# Side-chain edits in a minibinder against a plant SCP domain

The target was an SCP domain-containing protein from Pentapetalae, possibly a single domain of it: MPSFFHLASALVFILIVSHSCHAQQDYLDAHNTARASVGVEPLTWDDQVAAYAQQYASQLATDCNLVHSHGQYGENLAAGSGDFMTATKAVEMWVDEKQYYHHDSNTCDEGQVCGHYTQVVWRNSVRLGCARVQCNNGGYVVSCNYDPPGNFIGQTPY

The starting design was an 88-residue minibinder: MIYITNVPKSKRSKLIKILFEERKKRNEKEPEKINIWLLDGGGIFLFQGDAVLQLKIIGDKLFNLTEGSEEERKELKKFLKKVLKKLQ

Co-folded model of the target and the binder:
Amino acid sequence: MPSFFHLASALVFILIVSHSCHAQQDYLDAHNTARASVGVEPLTWDDQVAAYAQQYASQLATDCNLVHSHGQYGENLAAGSGDFMTATKAVEMWVDEKQYYHHDSNTCDEGQVCGHYTQVVWRNSVRLGCARVQCNNGGYVVSCNYDPPGNFIGQTPY
Amino acid sequence: MIYITNVPKSKRSKLIKILFEERKKRNEKEPEKINIWLLDGGGIFLFQGDAVLQLKIIGDKLFNLTEGSEEERKELKKFLKKVLKKLQ
């Protein structure tokens, strides 16, 4: 009797862990592709940073309203409609700000935002944790957090 | 960039709610879907196929940052106008 239930429970756990590793890898791959393109060492995943991201994204999930946590980590937020907002898509949209960023002068095109990109490629950030949570309105919010934080005014990302 | 209207802090959650509600209603009726992307720092992007309407809230003001042909974004601008009418 208990061996069938135990086997089914073990299979569910294995699938959940597998799914978590795949989502984690998507965040890492997208970040580390961008970091490699500018000669910056890859980020590594940190479960404590990810737990922070999960908890905060869950708070934002009420309405997908993007408000920074102002905690100890660097923080990139995004929200989007439907299945369009994947881990890879969120990071790609942050990295797309590169087109507005001018490294030689450490400036961003007028009217644009570059701070998501500069955090992604921030050399001194070493640990990454992200979460994706569905909002009550059917959208998704993604939070990625970075330890140490980046984007110090007056410093370049690399 | 082109000024559109005011969106004070007290209306920002309502704006996001209306955006997602109107998207859902419109997309149930129309074959070409609209998608919404929000970035912290006030960024709002509306997508329909390859067309993008890039918006930003700076202070209490909403701006259109999009450059290029207006014809490709006609449906996105119509959608935005409906959203902003309901925000008032």
């Amino acid at each position: 009797m208990p061996s069938f239930f135990h086997l089914a429970s073990a299979l569910v756990f294995i699938l959940i862990v597998s799914h978590s590793c795949h989502a984690q890898q998507d965040y890492l791959d997208a970040h580390n592709t961008a970091r490699a393109s500018v000669g910056v060492e890859p980020l590594t995943w940190d479960d404590q940073v990810a737990a922070y991201a999960q908890q905060y994204a869950s708070q934002l999930a009420t309405d997908c309203n993007l408000v920074h946590s102002h905690g100890q980590y660097g923080e990139n937020l995004a929200a989007g409609s439907g299945d369009f907002m994947t881990a890879t898509k969120a990071v790609e949209m942050w990295v797309d700000e590169k087109q507005y960023y001018h490294h030689d002068s450490n400036t961003c095109d007028e009217g644009q935002v570059c701070g998501h990109y500069t955090q992604v490629v921030w050399r001194n950030s070493v640990r990454l944790g992200c979460a994706r949570v569905q909002c009550n309105n059917g959208g998704y919010v993604v939070s990625c957090n970075y330890d140490p934080p980046g984007n110090f005014i007056g410093q370049t990302p690399y | 960039m082109i000024y559109i209207t005011n969106v004070p802090k007290s209306k920002r959650s309502k704006l996001i709610k209306i955006l997602f509600e109107e998207r859902k209603k419109r997309n149930e009726k129309e074959p070409e879907k609209i998608n919404i992307w929000l970035l912290d720092g006030g960024g709002i992007f509306l997508f329909q196929g390859d067309a993008v309407l890039q918006l930003k809230i700076i202070g209490d003001k909403l701006f259109n940052l999009t450059e290029g042909s207006e014809e490709e974004r006609k449906e996105l601008k119509k959608f935005l106008k409906k959203v902003l009418k309901k925000l008032q």

The site lay along a target strand running from Glu75 to Gly80. The binder's second strand paired with the backbone of target Ala79 and Ser81, and its side chains reached target Phe84, Met93, His68 and His116. The binder's first helix rested against target loops carrying Asn65 and Asn137.

Nothing was measured in a laboratory; all structures and effects were computed predictions. Each variant was built on, and compared with, the best design so far.

1. L38P made predicted binding far weaker. Binder Leu38 had packed against target Ala79 and shared a backbone hydrogen bond with it, whereas the variant could not be placed reliably. Proline lacks an amide hydrogen and probably disrupted the strand pairing.

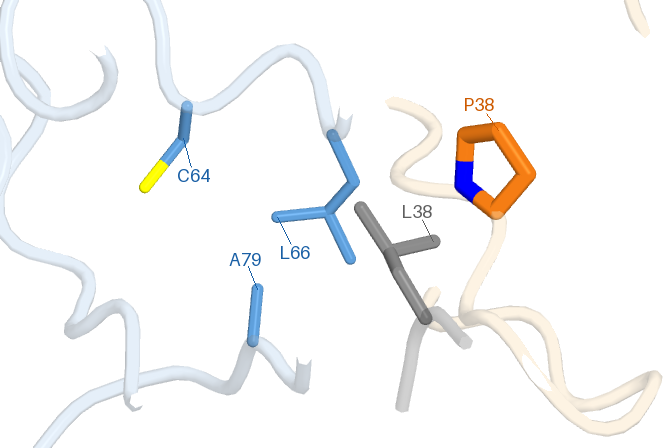
L38P beside target Cys64, Leu66 and Ala79, with the old side chain gray, the new one orange and target residues blue. Only one of the repeated predictions is pictured each time, with dashes for its possible hydrogen bonds; a bond that most other predictions lack is treated as absent in the text.

2. I36H+W37R+D40E had a large negative predicted effect. Binder Ile36 had bonded to target Ser81, binder Trp37 had covered the target's Phe84 and Met93 patch, and binder Asp40 had bonded to target His68 and His116. No dependable complex emerged, and the blame could not be divided.

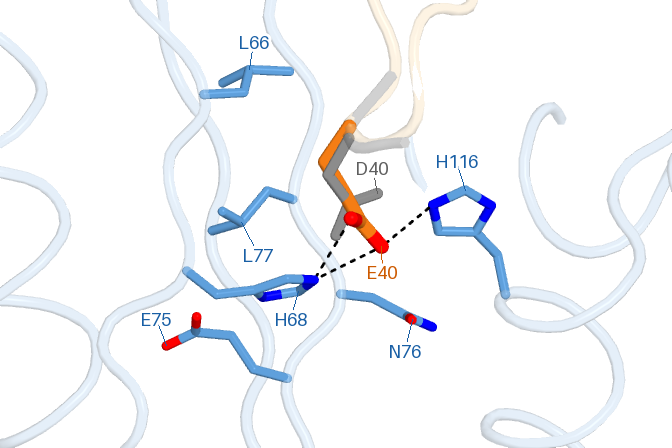
D40E near target His68, Leu77 and His116.

3. With N35D+Q54L+L65M, predicted binding was weaker. Binder Asp35 kept asparagine's contacts with target Ser81 and Phe84. Binder Leu54 lost the hydrogen bond to target Gln112, and binder Met65 lost a faint contact with the same loop. No single cause was isolated.

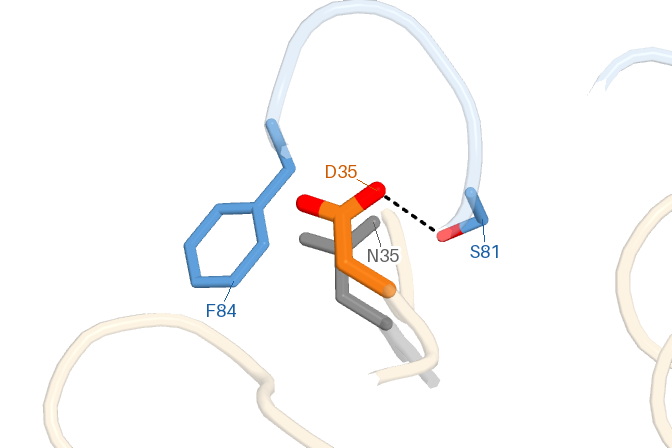
N35D beside target Ser81 and Phe84.

4. R23K+I36A+L65R weakened predicted binding. Binder Lys23 and Ala36 still hydrogen-bonded to target Ser81, although the lysine lacked arginine's packing there, and binder Arg65 grazed target Tyr100. The binder's first helix also lost contacts with target Asp63 and Asn65, which may have contributed.

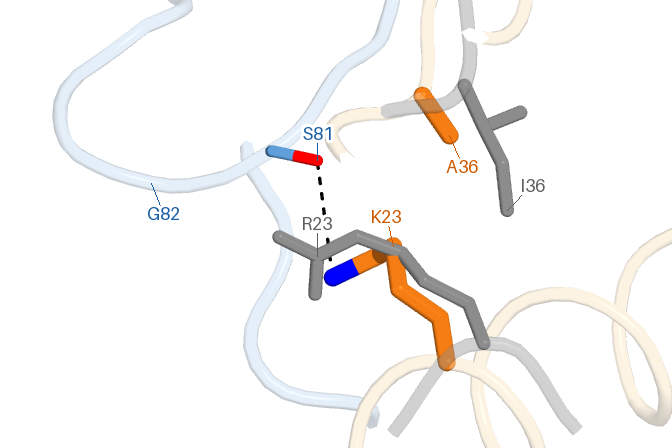
I36A and R23K beside target Ser81 and Gly82.

5. For I36N+L38R+F47I, the predicted effect was strongly negative. The original residues had contacted target Ser81, Ala79 and Phe84, respectively. The variant had no trustworthy placement, so its contacts could offer no explanation.

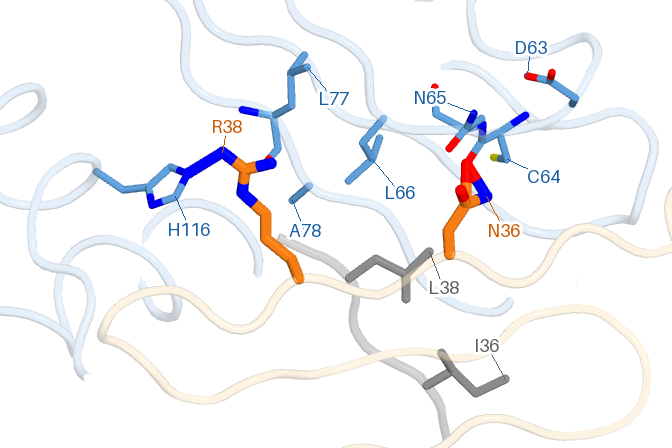
L38R and I36N with target Cys64, Leu66, Leu77 and Ala78.

6. D40F gave weaker predicted binding. Binder Phe40 packed against target Leu66, Val67 and His68, but aspartate's hydrogen bonds to target His68 and His116 were gone. The two histidines appeared to prefer a small hydrogen-bond acceptor to added nonpolar surface.

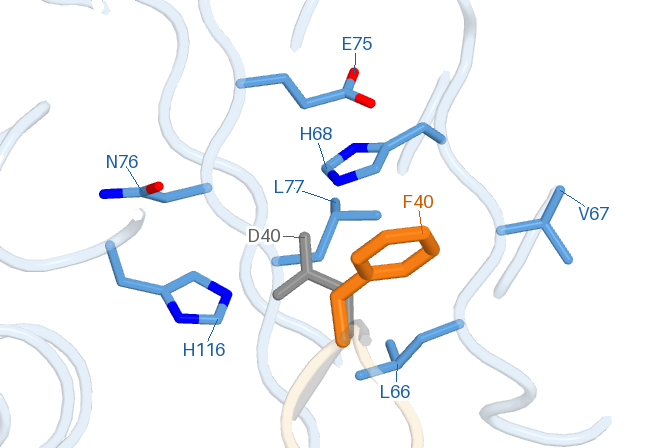
D40F among target Leu66, Val67, His68 and His116.

7. The predicted effect of I36F+L38K+L39V was negative. Strand pairing survived, and binder Phe36 added packing against target Ser81. However, binder Lys38 no longer packed against target Ala79, and the shorter binder Val39 kept target His116 but lost Ala78. Thinner nonpolar contact along the strand was a plausible cause.

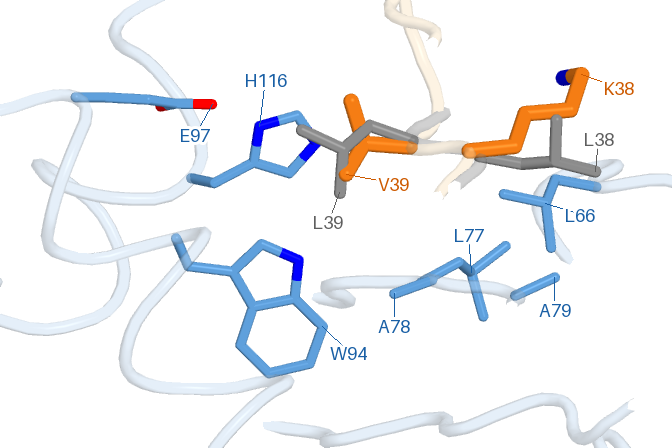
L39V and L38K near target Ala78, Ala79 and His116.

8. Q54E left predicted binding about the same and was not kept. At binder position 54, the hydrogen bond to target Gln112 gave way to glancing contacts with target Tyr100 and Gln112, suggesting that the bond had mattered little.

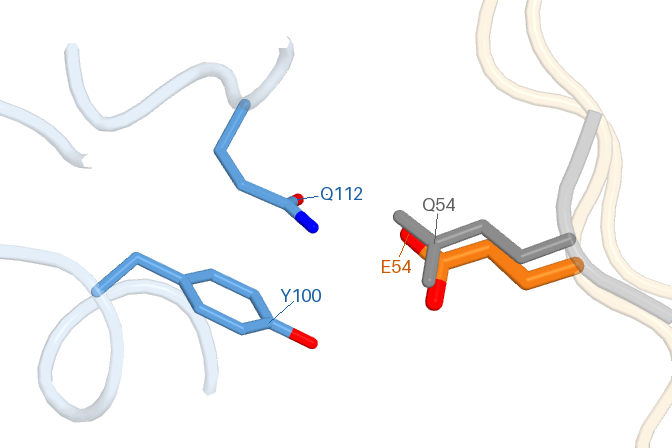
Q54E beside target Tyr100 and Gln112.

9. L65R alone had a negative predicted effect. Binder Leu65 had only brushed target Gly111 and Gln112, whereas arginine hydrogen-bonded to target Tyr100. Meanwhile, binder Ser13, Ile16 and Gln54 lost contacts with target Asp63, Asn65 and Gln112, respectively. The new bond may have come at the cost of shifting the whole binder.

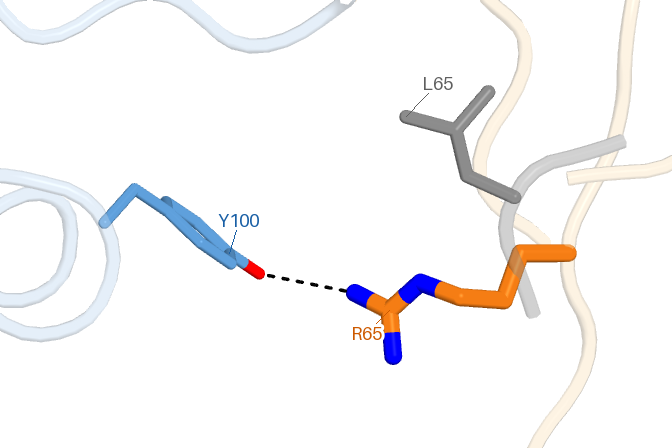
L65R near target Tyr100, with the old binder laid onto the new pose.

10. W37A+Q54E+L65K made predicted binding far stronger, and this variant became the best design so far. Binder Trp37 had touched target Phe84, Met85, Lys89 and Met93; alanine touched only the last. Binder Glu54 and Lys65 made marginal contacts. Binder Phe47 gained packing against target Lys89 and binder Lys56 bonded to the backbone of target Gly111, although the first helix lost contacts. Removing the bulky indole may have let the binder's sheet sit better, but this variant alone could not assign the credit.

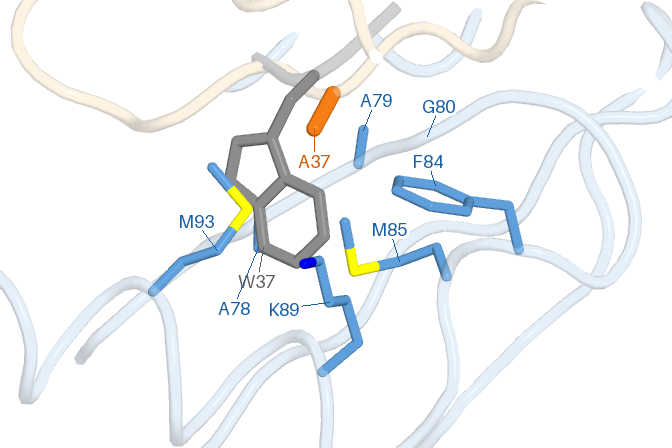
W37A near target Phe84, Met85, Lys89 and Met93.

11. With F20Q+L38F+K65N, predicted binding was weaker. Binder Phe20 had packed against target Gly80, Ser81 and Asn137, while glutamine scarcely reached the last of these. Binder Phe38 kept the strand pairing and added target Leu66, and binder Asn65 had no lasting contact. Losing the helix's aromatic ring was one possible cause.

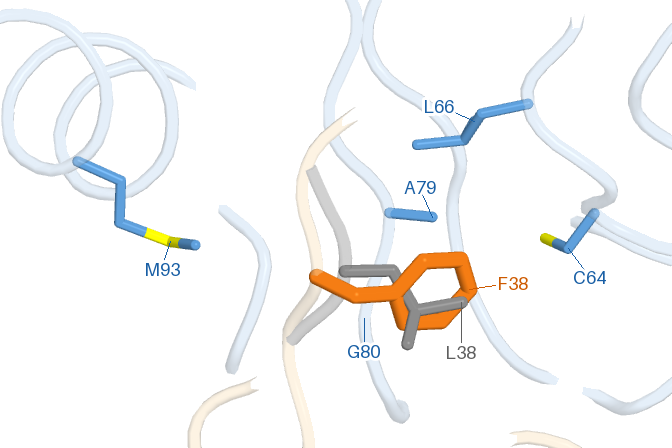
L38F near target Cys64, Leu66 and Ala79.

12. A37L+L39Y+D40I left predicted binding far weaker. Binder Leu37 reached target Phe84 and Lys89 as well as Met93, while binder Phe45 and Phe47 lost their hold on that methionine. Binder Tyr39 kept leucine's partners, and binder Ile40 lost the side-chain hydrogen bonds to both target histidines. Crowding and lost polar contacts could each have contributed.

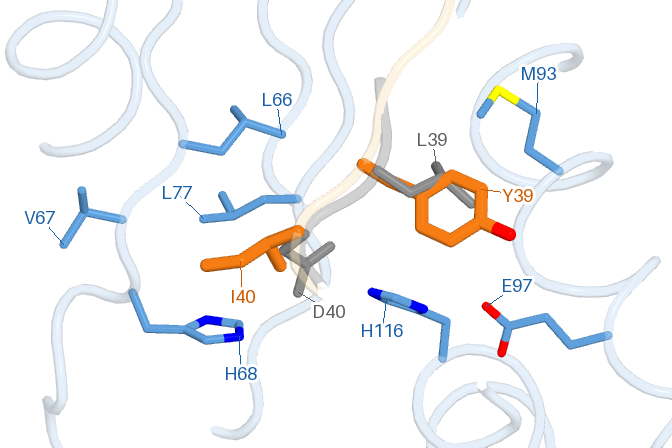
D40I and L39Y among target His68, Met93 and His116.

13. K65L had a positive predicted effect and was carried forward. Binder residue 65 exchanged a faint contact with target Tyr100 for equally faint ones with Gly111 and Gln112, and the first helix regained target Asp63, Asn65 and Gly139. As with arginine in variant 9, a long cationic side chain here seemed to have disturbed distant contacts. With leucine restored and Q54E neutral on its own, W37A was the likely source of the gain in variant 10.

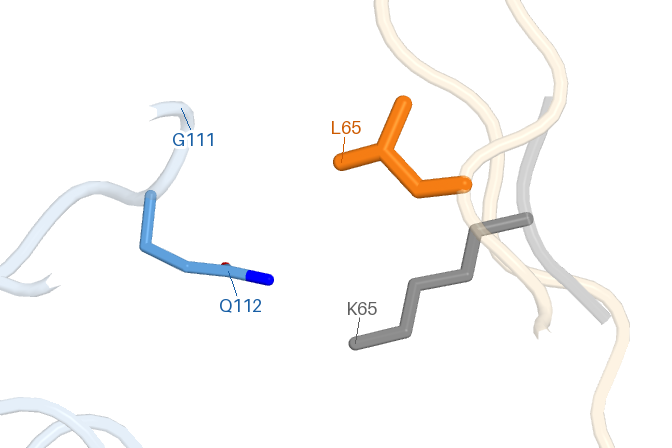
K65L near target Gly111 and Gln112, with the old binder laid onto the new pose.

14. After K81R, predicted binding was essentially unchanged, and the edit was dropped. Neither side chain at this position in the binder's second helix made lasting contact with the target.

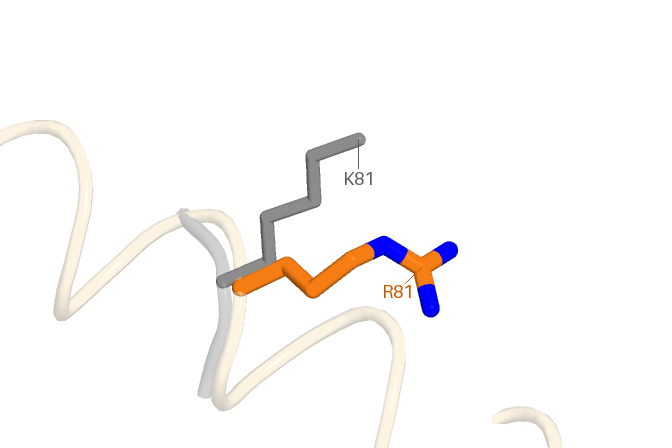
K81R, with no target residue near enough to be drawn.

15. K56R strengthened predicted binding and was kept. Binder Lys56 had bonded to the backbone of target Gly111; arginine instead packed against target Val113. Binder Asp40 gained a backbone hydrogen bond with target Leu77, while at target Ser81, binder Ile36 gained packing and binder Asn35 lost a bond. Arginine's broad, flat end may have suited this loop and helped extend the strand pairing.

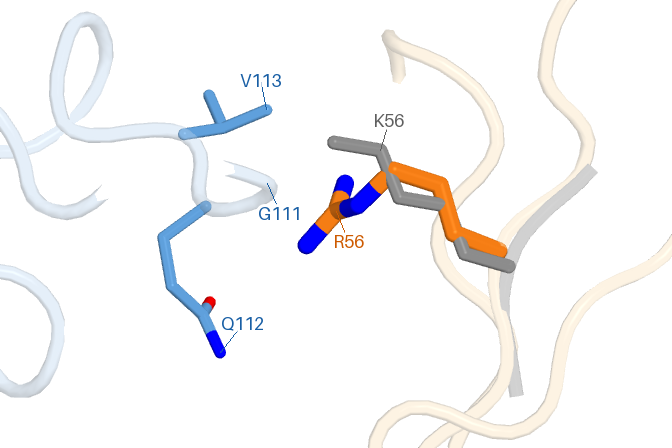
K56R beside target Gly111, Gln112 and Val113.

16. The predicted effect of L39Q was negative. Binder Leu39 had nestled among target Ala78, Met93, Trp94 and His116. Glutamine kept the last two and bonded to the backbone of target Met93, which apparently did not repay the lost packing in a largely nonpolar pocket.

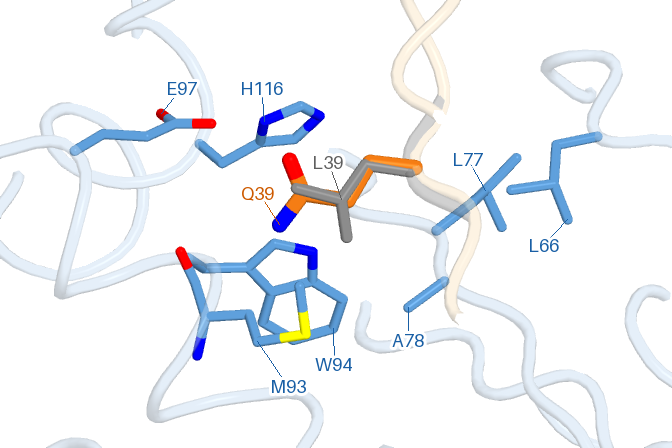
L39Q among target Ala78, Met93, Trp94 and His116.

The best design overall was variant 15, which carried W37A+Q54E+K56R and had far stronger predicted binding than the start: MIYITNVPKSKRSKLIKILFEERKKRNEKEPEKINIALLDGGGIFLFQGDAVLELRIIGDKLFNLTEGSEEERKELKKFLKKVLKKLQ

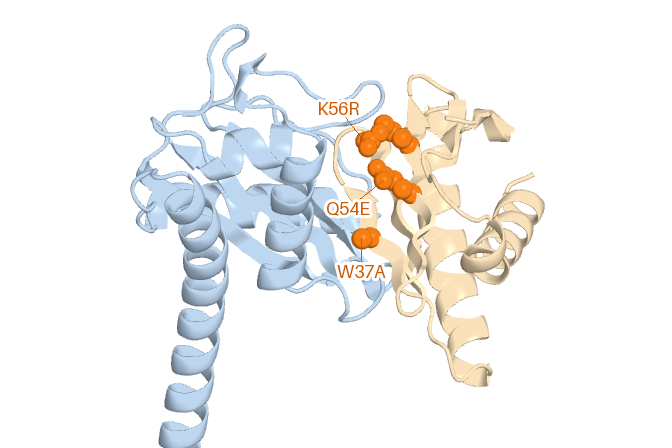
The final complex, with the target pale blue, the binder pale orange and side chains that differ from the start as orange spheres.

The predictions favored a binder whose second strand paired with target Ser81, Ala79 and Leu77 through positions 36, 38 and 40. Along that strand they favored a small residue at 37, leucine at 38 and 39 for nonpolar packing, and aspartate at 40 for target His68 and His116. Around it, the best model set binder Phe20 against target Gly80 and Asn137, binder Phe45 and Phe47 against target Met93, and binder Arg56 against target Val113. The predictions disfavored proline at binder position 38, glutamine at 39, a hydrophobic residue at 40, a positive charge at 65 and probably bulk at 37.